The starting design is an antibody Fv that sits across several helices and the adjoining loops of its target, subunit C of the Na(+)-translocating NADH-quinone reductase from Pseudomonas (possibly just one domain of it).

Target: MTDVHGLVAGSVPAEQFDLLLEGTDIRGVKVSAALKLHLVNGLTPKEACEQTGADRSQFSLRLKSIRIVNDRVARLVKFYAIA

Starting design: VH: QVQLQESGPGLVAPSQSLSITCTVSGFSLTSNLVNWVRQPPGKGLEWLGMIYANGRTNYNSALKSRLSISKDNSKSQVFLKMNSLHTDDTARYYCARGIGSSASYWGQGTTVTVSS VL: DIVLTQSPASLSASVGETVTITCRASGNIRNNLAWYQQKQGKSPQLLVYYAGILADGVPSRFSGSGSGTQYSLKINSLQPDDFGSYYCQHESSIITFGGGTKLEIK

Predicted starting complex, target first:
């Protein structure tokens, strides 16, 4: 399950994750921690949810929300880039 | 089981370069980031830099001009190089996976003494 | 860059007491704060991550709390084995450690 547009598990900088999370309505501490473990640290969804106590179905829904925000940001880059 | 082990030179002269190798097992460098941290004798922890699964690096801004982190995924090795050593670079050097998360594992560290 | 100011720098307490160590960040760090214990001659051991989640195997007498710029580690019913140094740590594009707190058991 590779994200073509740059959200590869284990390769997302923590600051990027924080900014993406801010762009969502995600508020749960456990699911936020699990998403970070997955995207920043490279744990599988199963491992991340087990370690934090996050619900697997909520994790999947919120991961999708993060990916939607990331796609929107990627599409906006051309309006901020300096050639 | 996850293990990280640092291997370094022990004693190095000032102005020379330091090279430390972190050999990892129990996880893949293609899906996990690795950090370098040092601790001078009797002092606190200082983060040096990291290398992400995709090879991207970030460095401590105060040390960036002297640091280089690289890796060889096939050999399960991460490399730290630091140029222009001072006696202040004497420290225990650690490599660690996933600092600040439940995924974190630390090596035992290797002591490097910079002395003439 | 975020600066972490950890206090106190050293602390002496008796077995059975409750102690609190604080970590103040120079800006909002959104719960991206971890606490470590380091015993002399050993690697740091994670206690708490994401401000309040206990790491696996850490006794429940340890707890983390806080938000925004103010965070705390609380140790209830202090045990002899709790002696050592404690560090807070923040992660963004870089990693920052607090200056440490040395806890001595009387």
């Amino acid at each position: 399950m590779t994200d073509v547009h740059g959200l590869v598990a284990g390769s997302v900088p923590a600051e990027q994750f924080d900014l993406l999370l801010e762009g969502t309505d995600i508020r749960g501490v456990k699911v936020s921690a699990a998403l970070k473990l997955h995207l920043v640290n490279g744990l599988t969804p199963k491992e991340a949810c087990e370690q934090t106590g996050a619900d697997r179905s909520q994790f999947s829904l919120r991961l999708k929300s993060i990916r939607i925000v990331n796609d929107r940001v990627a599409r906006l880059v051309k309006f901020y880039a300096i050639a | 089981q996850v293990q990280l082990q640092e291997s370094g030179p022990g004693l190095v002269a000032p102005s020379q370069s330091l090279s430390i190798t972190c050999t990892v097992s129990g996880f893949s460098l293609t899906s996990n980031l690795v950090n370098w941290v040092r601790q001078p004798p009797g002092k606190g922890l200082e983060w040096l830099g990291m290398i992400y699964a995709n090879g991207r690096t970030n460095y401590n801004s105060a040390l960036k001009s002297r640091l280089s982190i690289s890796k060889d995924n096939s050999k399960s090795q991460v490399f730290l190089k630091m140029n222009s050593l001072h006696t202040d670079d004497t420290a225990r050097y650690y490599c660690a996976r996933g600092i600040g998360s439940s995924a974190s594992y630390w090596g035992q560290g290797t002591t490097v003494t910079v002395s003439s | 860059d975020i600066v972490l100011t950890q206090s106190p720098a050293s602390l002496s307490a008796s077995v059975g007491e409750t102690v609190t160590i604080t970590c103040r960040a120079s800006g909002n760090i959104r719960n991206n704060l971890a606490w470590y214990q380091q015993k002399q001659g050993k690697s740091p051991q994670l206690l708490v991550y994401y401000a309040g989640i206990l790491a696996d195997g850490v006794p429940s007498r340890f707890s983390g709390s806080g938000s925004g710029t103010q965070y705390s580690l609380k140790i209830n019913s202090l045990q002899p084995d709790d002696f050592g140094s404690y560090y807070c740590q923040h992660e963004s594009s870089i990693i920052t450690f607090g200056g440490g707190t040395k806890l001595e058991i009387k």

Residues are numbered sequentially along each chain, not by an antibody scheme. Binder residues are labelled heavy or light. The heavy chain meets the target's loops at S11, P13 and L43 and also reaches V40 and Q51. The light chain lies against the target's helices, from A14 to E22 and from V29 to K36. Every structure and every effect on binding described here is a computed estimate, and none has been measured.

The first variant is heavy Y52→W, in CDR-H2, where the tyrosine rests against target S11 and P13. Predicted binding is much weaker than for the starting design. The variant cannot be placed on the target with confidence, so its contacts are unknown, but the larger indole may not fit against this loop.

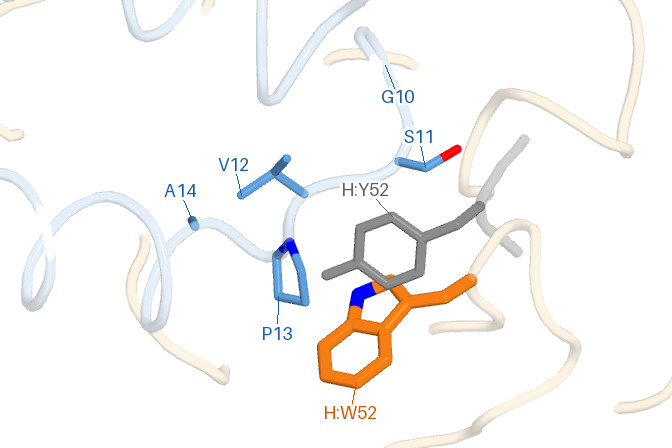
Heavy Y52→W beside target G10 to A14, with the old side chain in gray, the new one in orange and target residues in blue. These views use one predicted model apiece and draw its polar contacts as dashes; some don't hold up in repeat predictions, and the text doesn't count them.

Light N32→D alters a CDR-L1 asparagine that hydrogen-bonds to target D18 and K36. This variant is predicted to bind worse, and it has no reliable bound structure. An amide can donate a hydrogen bond to the acid and accept one from the lysine. Aspartate could suit K36, but would probably repel D18.

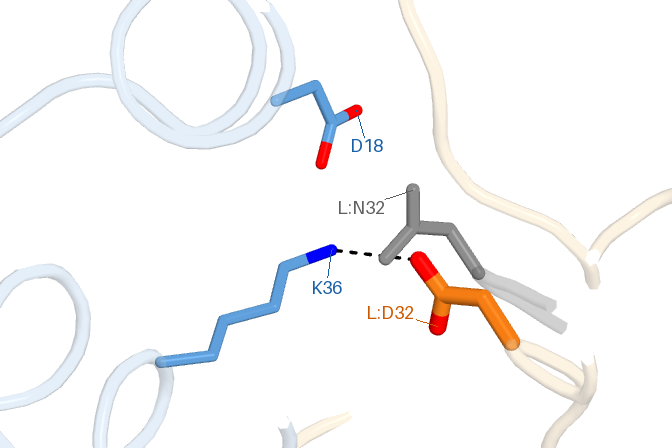
Light N32→D with target D18 and K36.

Light E91→D shortens a CDR-L3 glutamate that lies against target A14. Predicted binding is much stronger, and this variant becomes the incumbent, the best design so far and the base for further changes. The aspartate forms a salt bridge with target K36, and light R30 gains one with target D18. Since the charge is the same, the likely advantage is geometric: the shorter side chain puts its carboxylate where the lysine can pair with it.

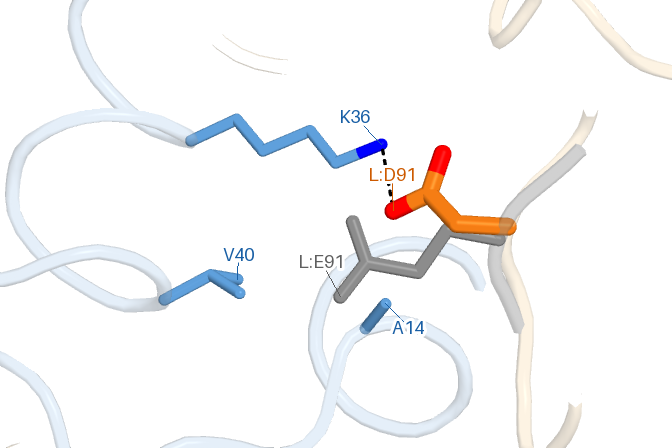
Light E91→D with target A14, K36 and V40.

In CDR-H1, heavy N32→Y replaces an asparagine that only grazes target N41. The result is predicted to bind worse than the incumbent. The tyrosine lies against target G42 and L43 and hydrogen-bonds to E47, while heavy S101 and S102 settle against target L37 and Q51, respectively. These added contacts do not explain the decline.

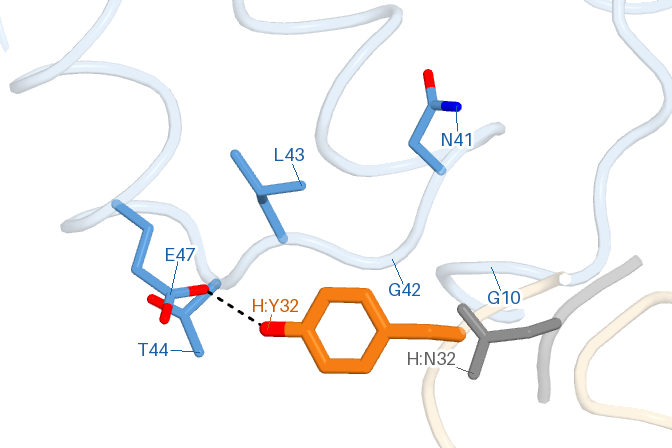
Heavy N32→Y with target G10, N41 to T44, and E47.

The next variant is heavy S31→G + Y52→I + S102→M. In the incumbent, heavy S31 brushes target G10, heavy Y52 rests on target P13, and heavy S102 hydrogen-bonds to target Q51. Predicted binding is far weaker. The glycine makes no steady contact, the isoleucine only skims target S11, and the methionine touches Q51 without the hydrogen bond. Light R30 leans on target E22 but loses its salt bridge to D18. Giving up the ring on P13 and the bond to Q51 could each cost something, but the changes cannot be separated.

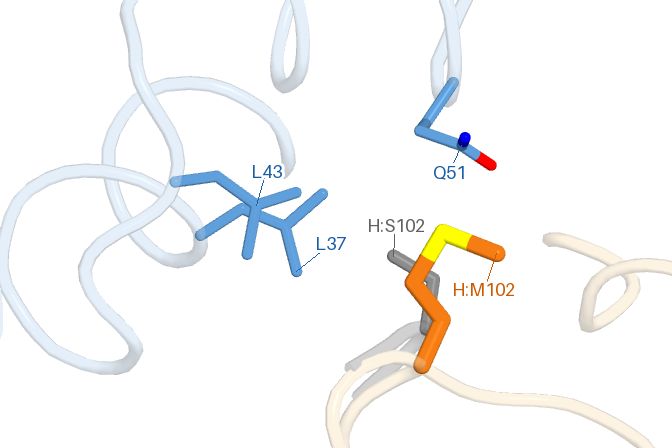
Heavy S102→M with target L37, L43 and Q51.

Heavy G98→Q + light R30→K + light D91→Q involves both chains. The glycine makes slight contact with target N41, the arginine forms salt bridges with target D18 and E22, and the aspartate pairs with target K36. This combination is predicted to bind much worse, and no dependable placement emerges. A neutral glutamine cannot keep the salt bridge to K36, which is one plausible cause, though the other changes may contribute.

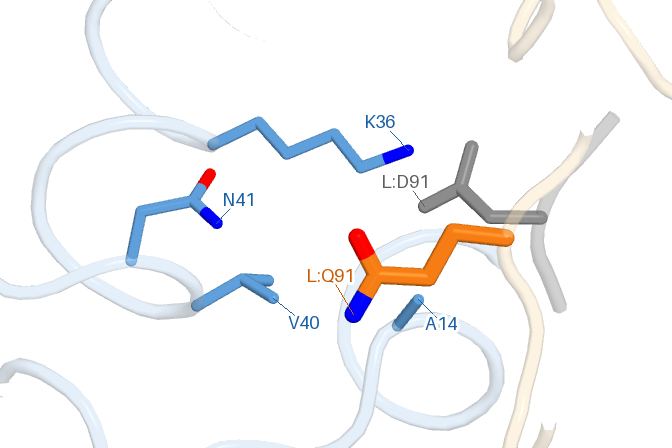
Light D91→Q with target A14, K36, V40 and N41.

Light R30→H changes only the CDR-L1 arginine that lies along target D18 and pairs with both D18 and E22. Predicted binding weakens. The histidine manages a hydrogen bond to E22, but the salt bridges are gone. Being shorter and mostly uncharged, it is probably a poorer partner for this acidic stretch of helix.

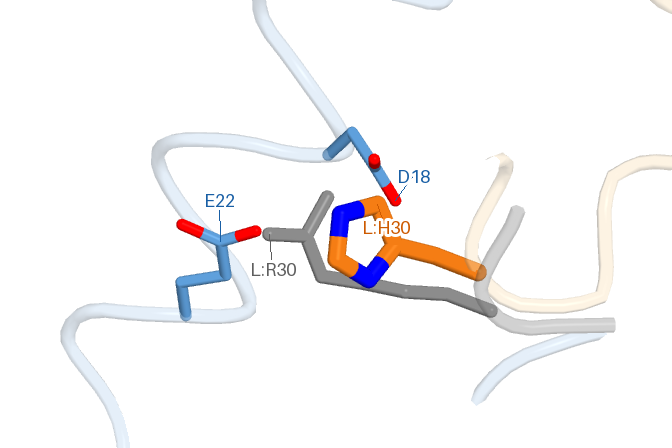
Light R30→H with target D18 and E22.

Heavy Y52→L + heavy A103→P + light R30→P replaces the ring on target P13, a CDR-H3 alanine in light contact with target L37, N41 and L43, and the arginine paired with target D18 and E22. Predicted binding drops sharply, and the variant's position on the target is uncertain. It gives up an aromatic ring and a positive charge, and the prolines may distort their loops. Any of these could be responsible.

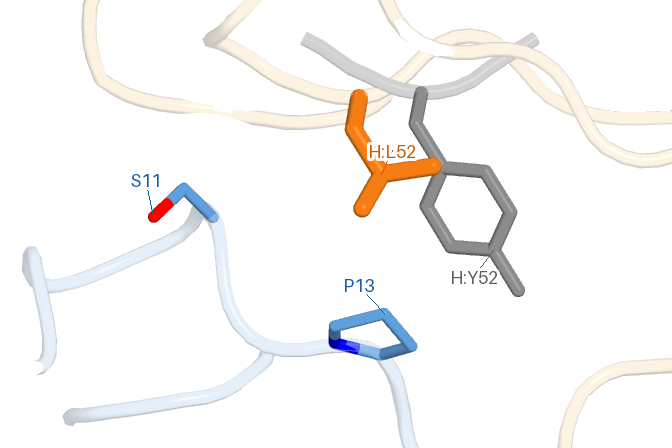
Heavy Y52→L with target S11 and P13.

Heavy S101→M acts on a CDR-H3 serine that hydrogen-bonds to target N41. The variant is predicted to bind worse. Methionine lies against target L37, N41 and L43 but gives up that bond. Also lost are the hydrogen bonds from heavy S102 to target Q51 and from light S93 to target E15, along with the salt bridge from light R30 to target D18. The extra bulk may shift the whole Fv, costing more in polar contacts than it gains in packing.

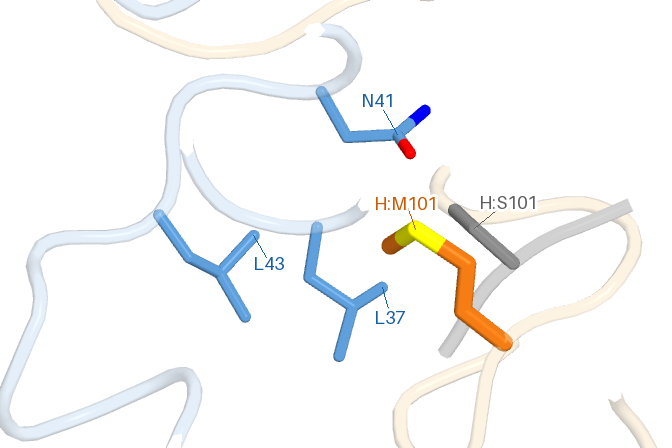
Heavy S101→M with target L37, N41 and L43.

Heavy N32→L returns to the asparagine at the edge of target N41. Predicted binding is weaker than the incumbent's. The leucine rests against target G42, and the contacts offer no clear reason for the loss. So far, neither larger side chain at this position has helped on its own.

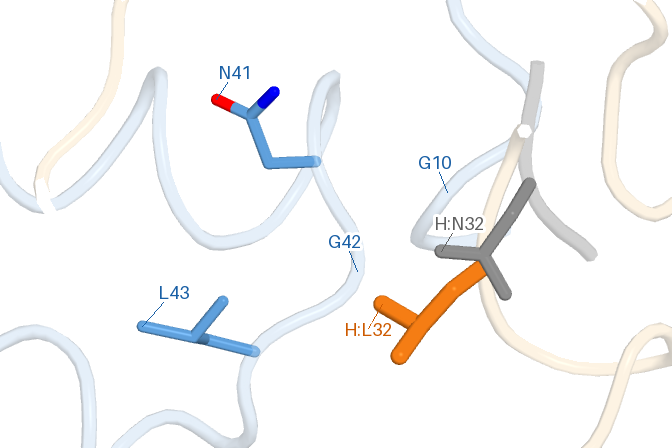
Heavy N32→L with target G10, N41, G42 and L43.

With light R30→Y, an aromatic ring takes the place of the arginine that bridges target D18 and E22. This variant is predicted to bind far worse. The tyrosine hardly reaches E22 and keeps neither salt bridge. Together with the histidine result, this suggests that the site needs a long, positively charged side chain.

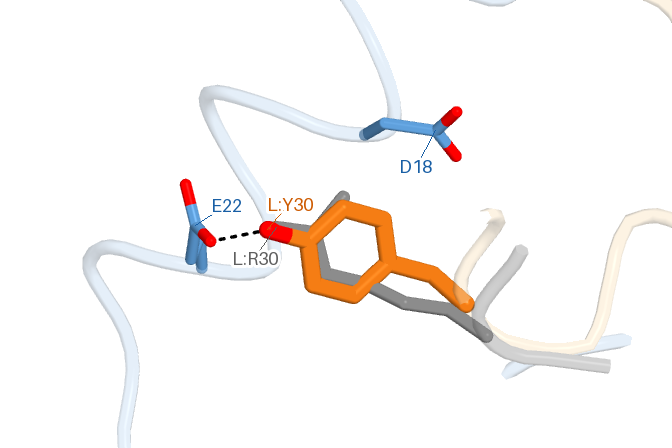
Light R30→Y with target D18 and E22.

Next comes heavy R56→F + light R30→H + light Y50→R. Heavy R56 just touches target P13, light R30 pairs with target D18 and E22, and light Y50, in CDR-L2, covers target V29, S32, A33 and K36. Predicted binding is much weaker, with no trustworthy model of the complex. The histidine was already unfavorable alone. An arginine at light 50 may add to the damage by putting a positive charge on a largely nonpolar patch next to K36, and the phenylalanine's effect is unknown.

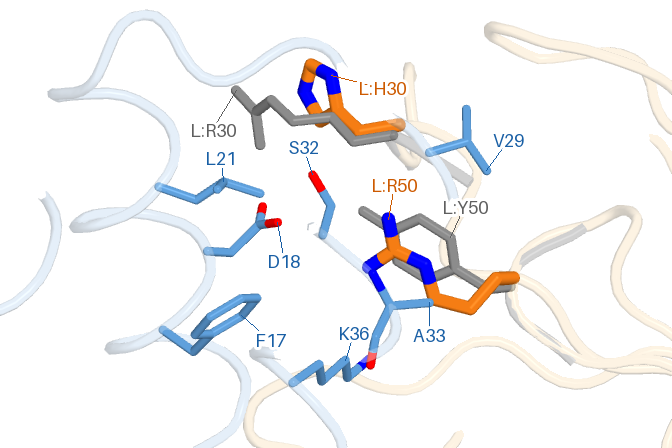
Light Y50→R and R30→H, with the variant laid onto the earlier design's pose, beside target F17, D18, L21, V29, S32, A33 and K36.

In heavy L29→V + N32→Y + I99→S, the leucine in CDR-H1 and the isoleucine in CDR-H3 have no steady target contact, and the asparagine grazes target N41. This variant is predicted to bind better and becomes the incumbent, carrying light E91→D with it. The valine stays clear of the target, and the tyrosine again lies on target G42 and L43 and bonds to E47. The serine hydrogen-bonds to target N41, including through backbone. New backbone-to-backbone bonds join heavy L33 to target N41 and heavy A53 to target G10. These outlast some losses: the bonds from heavy S102 to target Q51 and light S93 to target E15, and the salt bridge from light R30 to target D18.

Because the tyrosine was unfavorable alone, the gain appears to need at least one of the other changes. A small polar residue at heavy 99 may let the heavy chain settle closer around N41, though no variant isolates it.

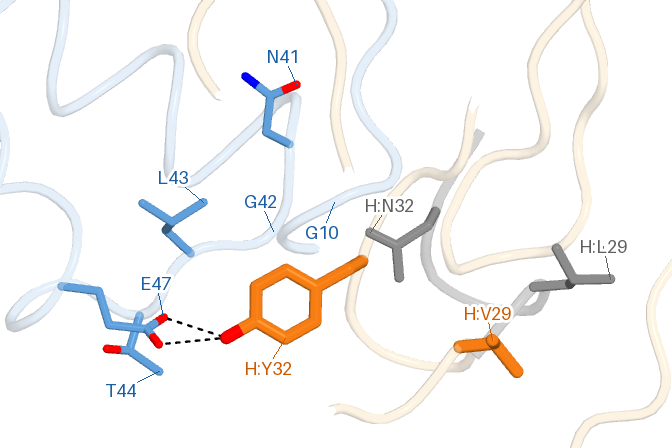
Heavy N32→Y and L29→V with target G10, N41 to T44, and E47.

Heavy L33→S + light R30→K + light Y50→F alters the leucine whose backbone bonds to target N41, the arginine that now lies on target D18 and E22 and pairs with E22, and the tyrosine over target V29, S32 and A33. Predicted binding is weaker than the new incumbent's. The backbone bond, the E22 salt bridge and the ring's packing all survive, and heavy Y52 and S102 pick up contacts. However, the lysine does not lie along D18, and light S93 loses its hydrogen bonds to the backbone of target A14 and E15. A slight loosening of the light chain could account for the result, but it cannot be assigned to one change.

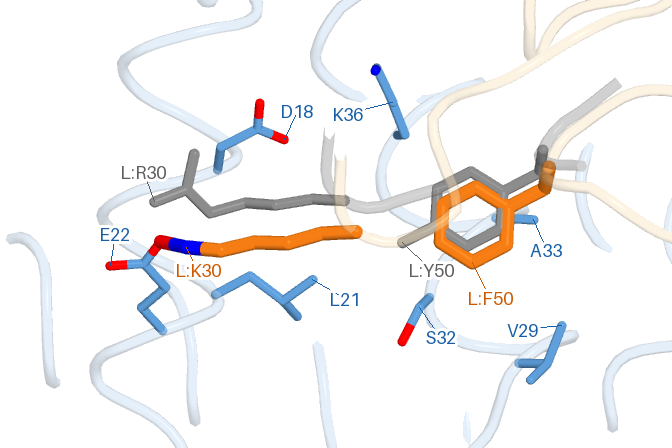
Light Y50→F and R30→K with target D18, L21, E22, V29, S32, A33 and K36.

Light Y49→W enlarges a framework tyrosine that hydrogen-bonds to the backbone of target Q51 and rests on target T52. It is predicted to bind worse. The tryptophan spreads over target A33, L37 and T52 but loses the backbone bond, and light I53 comes off target V29. Heavy S102 regains its bond to target Q51 and heavy A103 meets target L43, evidently without making up the difference. The tyrosine's well-placed hydroxyl is probably worth more than a larger ring.

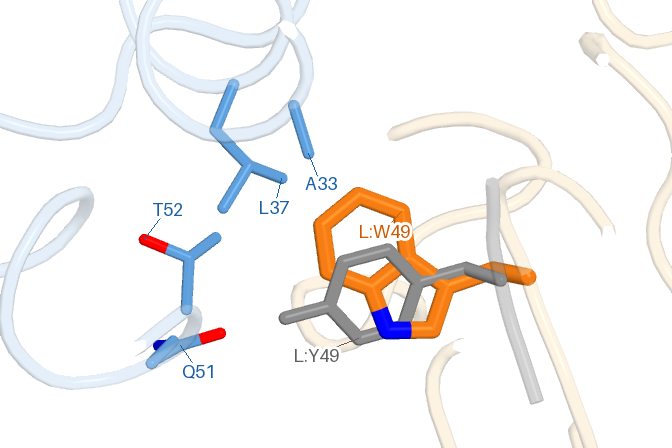
Light Y49→W with target A33, L37, Q51 and T52.

The best design overall is the starting Fv with heavy L29→V + N32→Y + I99→S and light E91→D. It is predicted to bind much better than the start, and confidence in its modelled interface is moderate.

Final design: VH: QVQLQESGPGLVAPSQSLSITCTVSGFSVTSYLVNWVRQPPGKGLEWLGMIYANGRTNYNSALKSRLSISKDNSKSQVFLKMNSLHTDDTARYYCARGSGSSASYWGQGTTVTVSS VL: DIVLTQSPASLSASVGETVTITCRASGNIRNNLAWYQQKQGKSPQLLVYYAGILADGVPSRFSGSGSGTQYSLKINSLQPDDFGSYYCQHDSSIITFGGGTKLEIK

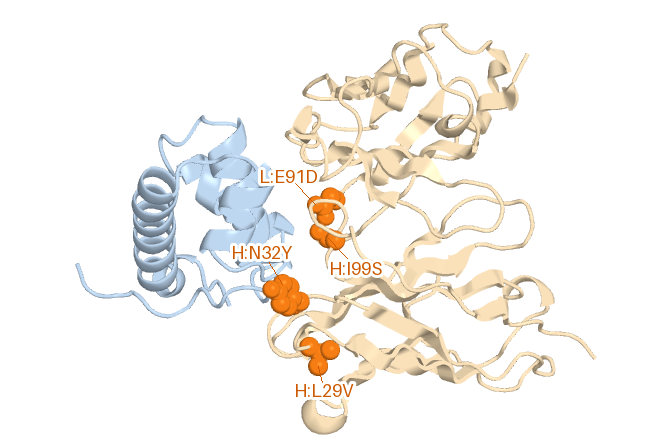
The whole final complex, with the target in pale blue, the binder in pale orange and the side chains that differ from the start as orange spheres.

Against the target's charged helices, the predictions favor closely matched partners on the light chain. Aspartate at light 91, paired with target K36, is the clearest single gain. Light 30 does best with arginine facing target D18 and E22, and light 32 with a neutral amide between D18 and K36. Tyrosine at light 49 suits the backbone of target Q51, and the ring at light 50 covers target V29, S32 and A33, although that position was never changed alone.

On the heavy chain, the predictions favor tyrosine at 52 against target S11 and P13, and small polar side chains at 99 and 101 around target N41. Tyrosine at heavy 32, reaching target G42, L43 and E47, is supported only in company with valine at 29 and serine at 99. The changes to avoid are an acid at light 32, an uncharged residue at light 30, tryptophan at heavy 52 or light 49, and nonpolar bulk at heavy 101. On this target, trading a hydrogen bond or salt bridge for a bulkier nonpolar contact tends to weaken predicted binding.